Q: The target is a gene transfer agent family protein from Sulfitobacter, with this sequence: MPITASAPAGGTIEQLGGESRPLVLRNGEIERFERQHNIGFFTVVESLFGKGDAPQVRHCRDLIALGLVGGGLPDRTADKIVDDLPPHENPRIRSMAMDLVGAIYLSEEDKKKDAELAGSSPKTGRKATTRKRKSKAQSLQD

The starting minibinder is: SISEEEREERRERLERIIDSLMEALEEAEDGDEASLEELMEFLKENFTEDEIVDMLFMVIDMLENHDEYDDEEIKAMKMLLRALFKLAKEYRQ

This is the structural model for those sequences.
């Protein structure tokens, strides 16, 4: 039977607290994260994916708790669910946090928009226009 | 020094990959698209773990400035990000 709830736009679904639960981080949750921990969200994302120092466990756990809040749970319920996860679950918590952050950029809503644009407006891509101070002599010189 | 030249080389390679994906996506409008698995294999064969993670954040930064890119570029960046994301997770396992 179809037990899988669909993930919210820009979010994920995870087995937490005995149920499948939606998680999503929107701007409000991200801003709360930054205020609560006095750290930039992107800094934590970098550590989460292996750039620089390893992420603090408390940051990974709070991303999940705030994701649950974005998915509809009250703060206290989300906090309890995450607090009940024992330390040996911390690698899984990190993996879920990576999925949750990745979903911000891979939303299904964006895929629908891409399909619409591909059907209506086939724009030419620009060539690598990063305009490096690179002098090259392509076929531009006739 | 070495890190500045290396970042520039990685950016140039990233842009070439994005351009190639844009071309493949345009040609696959008939319903045929590049396999995510093939893209992941290409990336694994051509880049180290550190380079994959660095590319991941380069693409995220580009997407955060999406006003500078057209929709076809953004679509290619998202496909690339999917592959980079899956590889970064594999490295953490």
């Amino acid at each position: 039977m179809p037990i899988t709830a669909s993930a919210p736009a820009g979010g994920t679904i995870e087995q937490l607290g005995g149920e499948s639960r939606p998680l999503v981080l929107r701007n409000g949750e991200i801003e709360r994260f930054e205020r609560q921990h006095n750290i930039g969200f992107f800094t934590v994302v970098e550590s989460l994916f292996g750039k620089g120092d390893a992420p603090q466990v408390r940051h990974c756990r709070d991303l999940i708790a705030l994701g649950l809040v974005g998915g509809g749970l009250p703060d206290r319920t989300a906090d309890k669910i995450v607090d009940d996860l024992p330390p040996h679950e911390n690698p899984r918590i990190r993996s879920m946090a990576m999925d949750l952050v990745g979903a911000i950029y891979l939303s299904e809503e964006d895929k629908k928009k891409d399909a619409e644009l591909a059907g209506s407006s086939p724009k030419t891509g620009r060539k690598a226009t990063t305009r490096k101070r690179k002098s090259k002599a392509q076929s531009l010189q006739d | 020094s070495i890190s500045e030249e290396e970042r520039e080389e990685r950016r140039e390679r990233l842009e070439r990959i994005i351009d190639s994906l844009m071309e493949a996506l345009e040609e696959a409008e008939d319903g045929d698209e590049a396999s995510l698995e093939e893209l992941m294999e290409f990336l694994k064969e051509n880049f180290t773990e550190d380079e994959i993670v660095d590319m991941l954040f380069m693409v995220i930064d580009m997407l955060e400035n999406h006003d500078e890119y057209d929709d076809e570029e953004i679509k290619a960046m998202k496909m690339l990000l999917r592959a980079l994301f899956k590889l970064a997770k594999e490295y953490r396992q």

A: All structures and outcomes here come from computed models of the complex, not from measurements.

Q: What do E23D and L81Y do to the starting binder?

A: The variant scores about level with it, so neither swap is kept. Binder position 23 has no steady target contact. L81, on the binder's fourth helix, rests against the target's Y105 and L106. Tyrosine keeps those contacts and reaches G102, hydrogen bonding to its backbone. The ring seems to fit, but the pose shifts and the added contact brings no net gain.

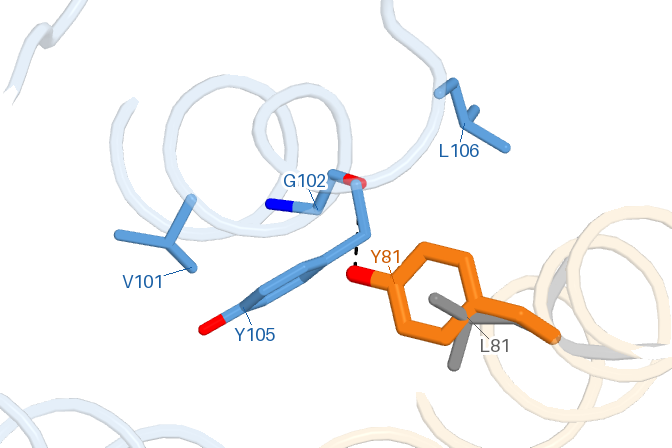
L81Y near target G102, Y105 and L106, with the old side chain gray, the new one orange and target residues blue. Dashes in these pictures mark polar contacts in a single prediction; the discussion ignores those that don't recur across predictions.

Q: How about D19N with V53I?

A: This pair comes out ahead in the prediction and becomes the working design. Position 19 stays clear of the target. On the binder's third helix, I53 lies against the target's K51, as valine did, and in the shifted pose binder A88 meets target F49. The extra carbon may sit better along the lysine's nonpolar stem, though the two swaps cannot be separated.

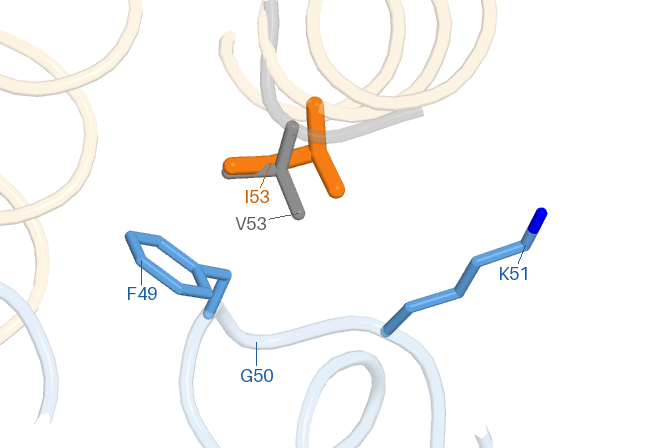
V53I beside target F49, G50 and K51.

Q: And E27K, F57E, L81R and F85L together?

A: They score far below the working design and are dropped. The model cannot place this binder reliably, so only the old contacts are informative. Position 27 had none, but F57 covered the target's F42, V45, E46, F49 and K51, L81 touched L106, and F85 lay across F49, G102 and L106. Putting charges on this largely hydrophobic surface, one near the acidic E46, is a plausible cause, but no single swap can be blamed.

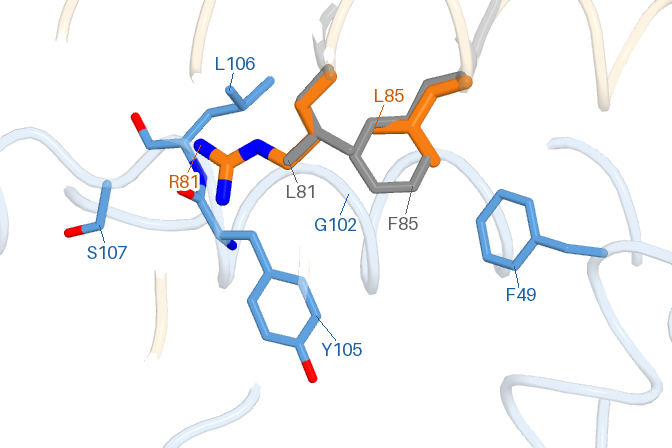
F85L and L81R with target F49, G102, Y105 and L106.

Q: What happens with I60D and R82L?

A: The variant falls far behind, with no trustworthy placement on the target, and is discarded. Binder I60 sat against the target's F42 and Y105, and R82 against L106. Aspartate would probably give up water beside those rings with no positive partner to compensate, although losing the arginine may also matter.

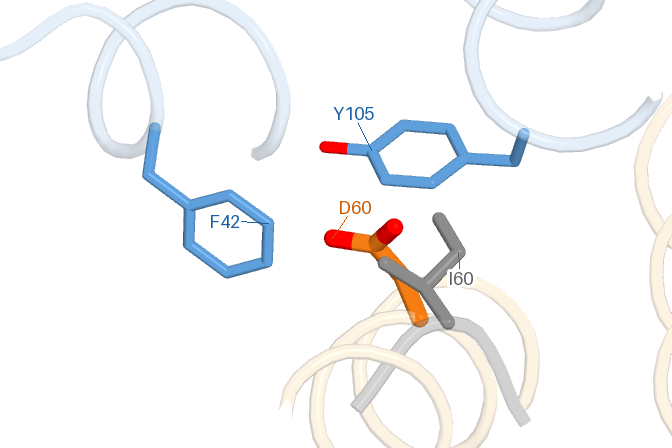
I60D next to target F42 and Y105.

Q: What about E23Y, L63I, E72G and L81N?

A: That set scores far below the working design, which stays as it is. Binder positions 23 and 72 remain off the interface, and I63 meets the target's Y105 more fully than leucine did. However, N81 gives up target L106 and only grazes Y105, while binder K78 loses its hydrogen bond to the backbone of target S107. A small polar residue probably covers this patch poorly, and glycine could also loosen the fourth helix.

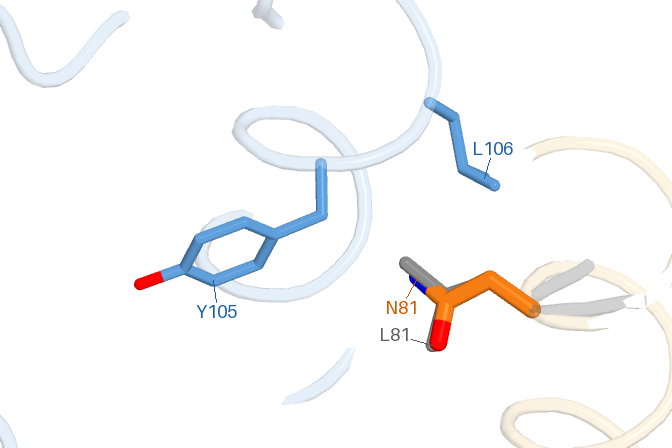
L81N beside target Y105 and L106.

Q: How do E68N and E73D fare?

A: The prediction is essentially unchanged, and they are left out. Binder position 68 is in a loop and 73 is on the fourth helix. Neither holds a target contact before or after, which fits the tie.

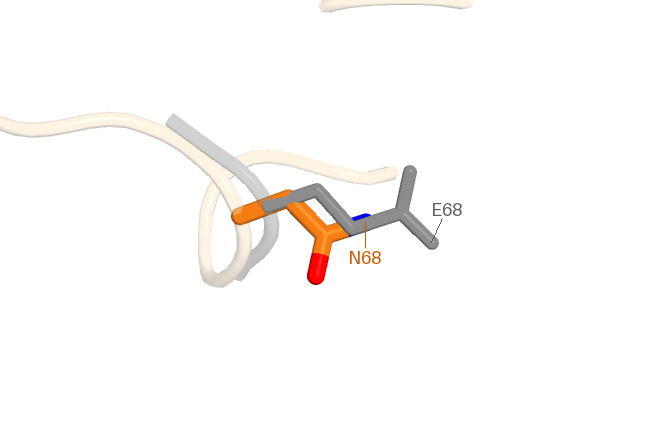
E68N, with no target residue near enough to show.

Q: And L56I with F85I?

A: This variant scores above the working design and replaces it. I56, on the third helix, touches the target's F49 as leucine did. I85 also keeps F49 but gives up the phenylalanine's contacts with G102 and L106. Binder A88 slips off F49, and K89 loses a hydrogen bond to target S95. The contacts do not explain the gain.

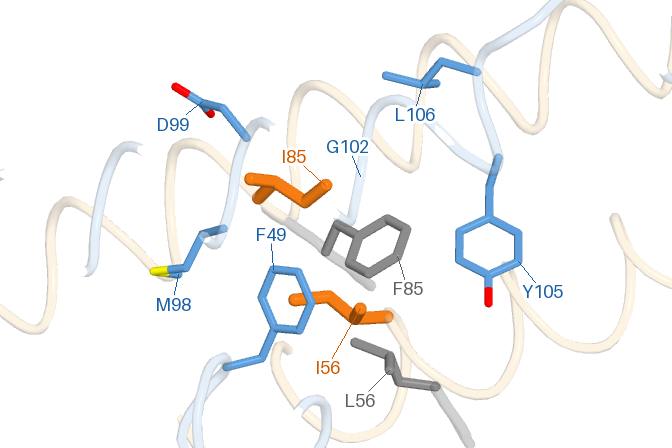
F85I and L56I around target F49, G102 and L106.

Q: What comes of I56F and I60L?

A: They score about the same as the working design and are not adopted. Binder F56 still meets the target's F49, L60 still meets Y105, and A88 returns to F49. Both sites appear to tolerate a different hydrophobic shape.

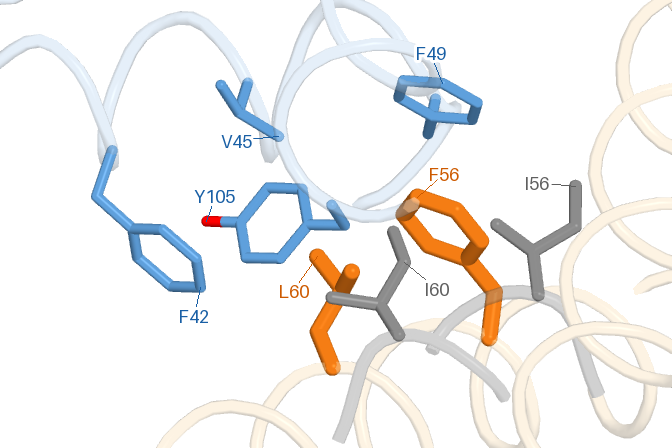
I60L and I56F with target F42, V45, F49 and Y105.

Q: Suppose I56F is paired with R92L instead?

A: It is another tie, so the working design stands. F56 stays on the target's F49. Binder R92, at the end of the fourth helix, lay against the target's R94, bringing positive charges together. Leucine removes that pairing and touches F49, R94 and M98. Binder K89 regains its bond to target S95, but I53 leaves target K51, so gains and losses may cancel.

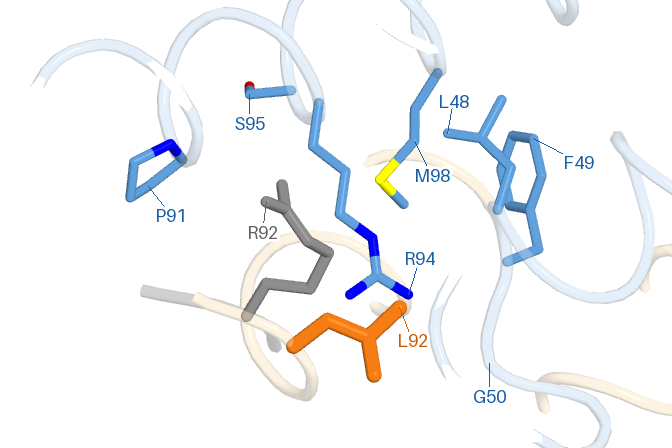
R92L among target F49, R94 and M98.

Q: What about H66K and D71E?

A: The variant comes out roughly even and is set aside. In a binder loop, H66 touched the target's K111, whereas lysine forms a salt bridge with target D110. Position 71 makes no steady contact. A salt bridge at the rim may add little because water already satisfies both charges.

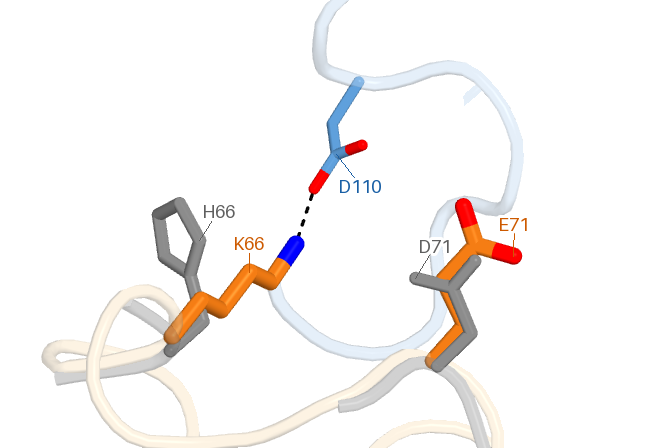
H66K and D71E, with target D110.

Q: And E15Q with L81I?

A: These come out behind in the prediction and are not kept. Binder position 15 is off the interface in both designs. L81 rested on the target's L106, but isoleucine holds no steady contact. Branching close to the backbone may leave it the wrong shape to reach, making it the likelier cause.

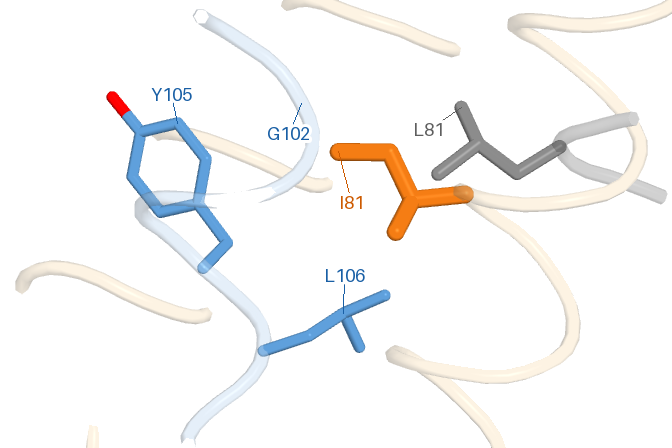
L81I near target G102, Y105 and L106.

Q: How does the binder do with I56F, E64I, A88L and R92L?

A: It comes out ahead, and all four swaps enter the working design. F56 keeps the target's F49, and I64 replaces a charged side chain against Y105. L88 settles onto F49, which alanine only brushed. L92 touches F49 and G50 and makes a backbone hydrogen bond with R94, while binder I85 gains target G102.

I56F and R92L only tied on their own, so the gain seems to need E64I, A88L or both. Better hydrophobic cover for the target's two rings is a reasonable explanation.

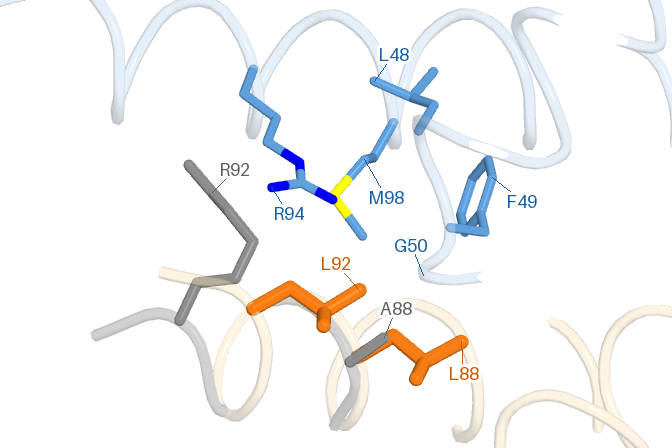
R92L and A88L with target F49, G50, R94 and M98.

Q: What do L88I and L92M change?

A: The outcome hardly moves, so both leucines stay. I88 keeps the target's F49 and adds M98. M92 touches G50 and R94 but loses F49 and the backbone hydrogen bond, and binder I85 leaves target G102. This end of the helix seems to accept several nonpolar side chains.

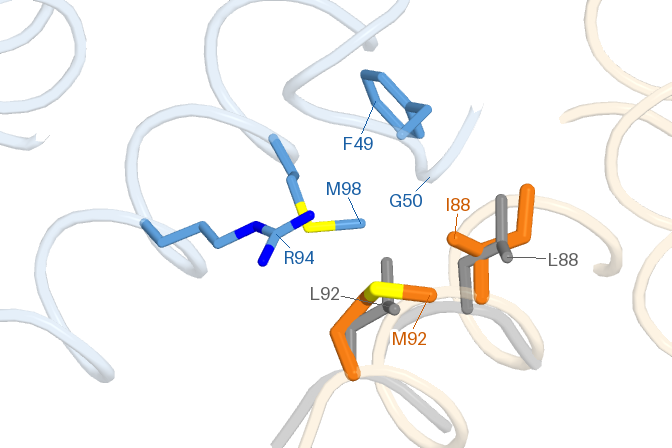
L92M and L88I beside target F49, G50, R94 and M98.

Q: And E15Y with K89N?

A: They score level with the working design and are not carried forward. Binder position 15 loses only a glancing touch on the target's T129. K89 lay against target M98 and formed a salt bridge with D99. Asparagine stays by M98 and hydrogen bonds to S95 and D99, so neutral polar contacts can apparently stand in for the charge pair.

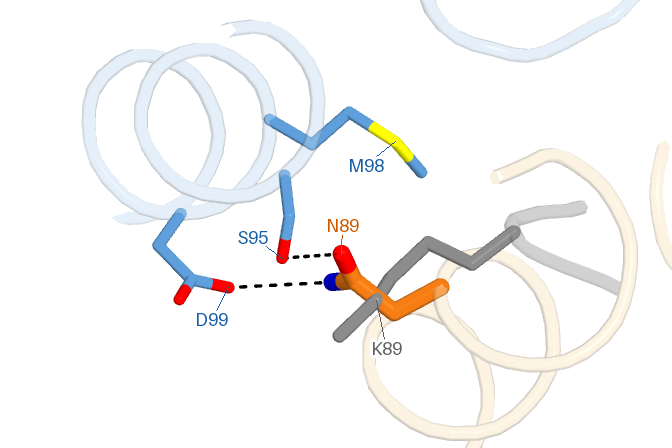
K89N with target S95, M98 and D99.

Q: What happens with E26Y and I53D?

A: The pair lands far behind in the prediction and is dropped. Binder position 26 stays off the target. I53 pressed against G50 in a target loop, whereas aspartate only skims F49, G50 and K51, with no salt bridge to that lysine. Binder K89 and L92 pick up contacts elsewhere, but I85 loses target G102. The likely cost is trading a snug nonpolar contact for an unpaired charge.

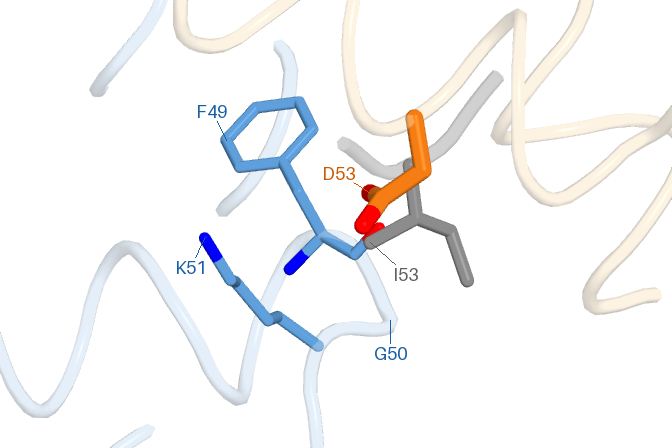
I53D by target F49, G50 and K51.

Q: What about I60L with L81F?

A: The variant scores above the working design, and both swaps are kept. Binder L60 meets the target's Y105 as isoleucine did. F81 retains Y105 and L106 and extends to G102, which binder I85 gives up. Glycine has no side chain, so it may leave room for a ring against the target helix. I60L was part of an earlier tie, which points toward F81 without proving it. Tyrosine reached the same residues and only tied, so its hydroxyl or the different surrounding design may matter.

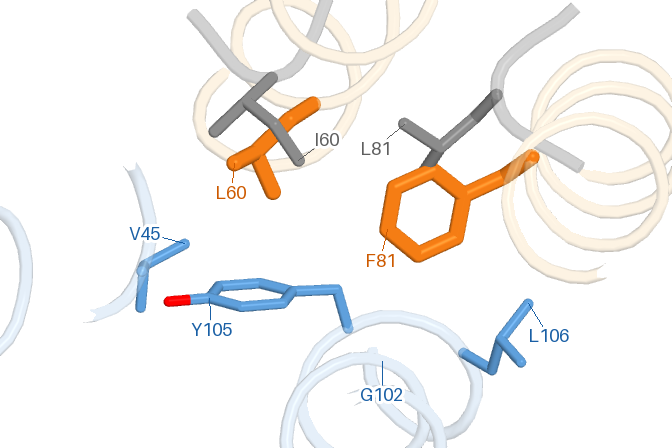
L81F and I60L with target V45, G102, Y105 and L106.

Q: Which design is best overall?

A: This last one, which comes out far ahead of the start with a confidently predicted interface. Relative to the start, it carries D19N, V53I, L56F, I60L, E64I, L81F, F85I, A88L and R92L.

Its sequence is: SISEEEREERRERLERIINSLMEALEEAEDGDEASLEELMEFLKENFTEDEIIDMFFMVLDMLINHDEYDDEEIKAMKMLFRALIKLLKEYLQ

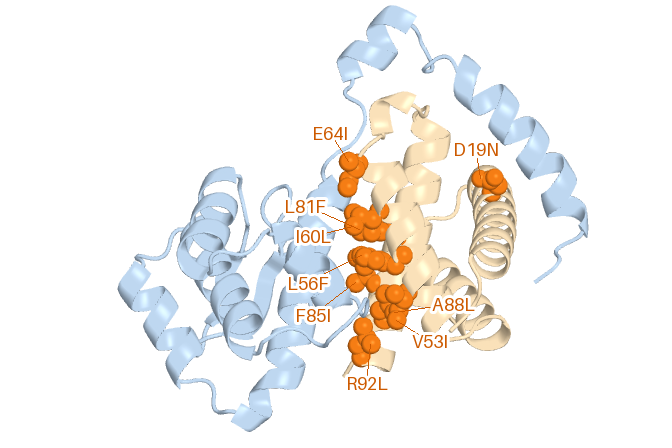
The final complex, with the target pale blue, the binder pale orange and side chains that differ from the start as orange spheres.

Q: So what does this target want from a binder?

A: The predictions favor hydrophobic cover from the binder's third and fourth helices. Binder F56, F57, I85, L88 and L92 surround the target's F49, with F57 also spanning V45, E46 and K51, and I53 meeting G50. Binder L60, I64 and F81 cover the target's Y105, with I64 reaching F42 and F81 reaching G102 and L106.

Positions 56, 60, 88 and 92 accept more than one nonpolar shape, while 81 looks choosier, suiting leucine or an aromatic ring. At the edges, binder K78 hydrogen bonds to the backbone of target L106, R82 rests against that leucine, and position 89 can face target D99 with either lysine or asparagine.

The predictions argue against acidic residues at 53, 57 and 60, and against arginine, asparagine or isoleucine at 81, though each of these came with other swaps. Extra polar contacts at the rim show no clear predicted benefit.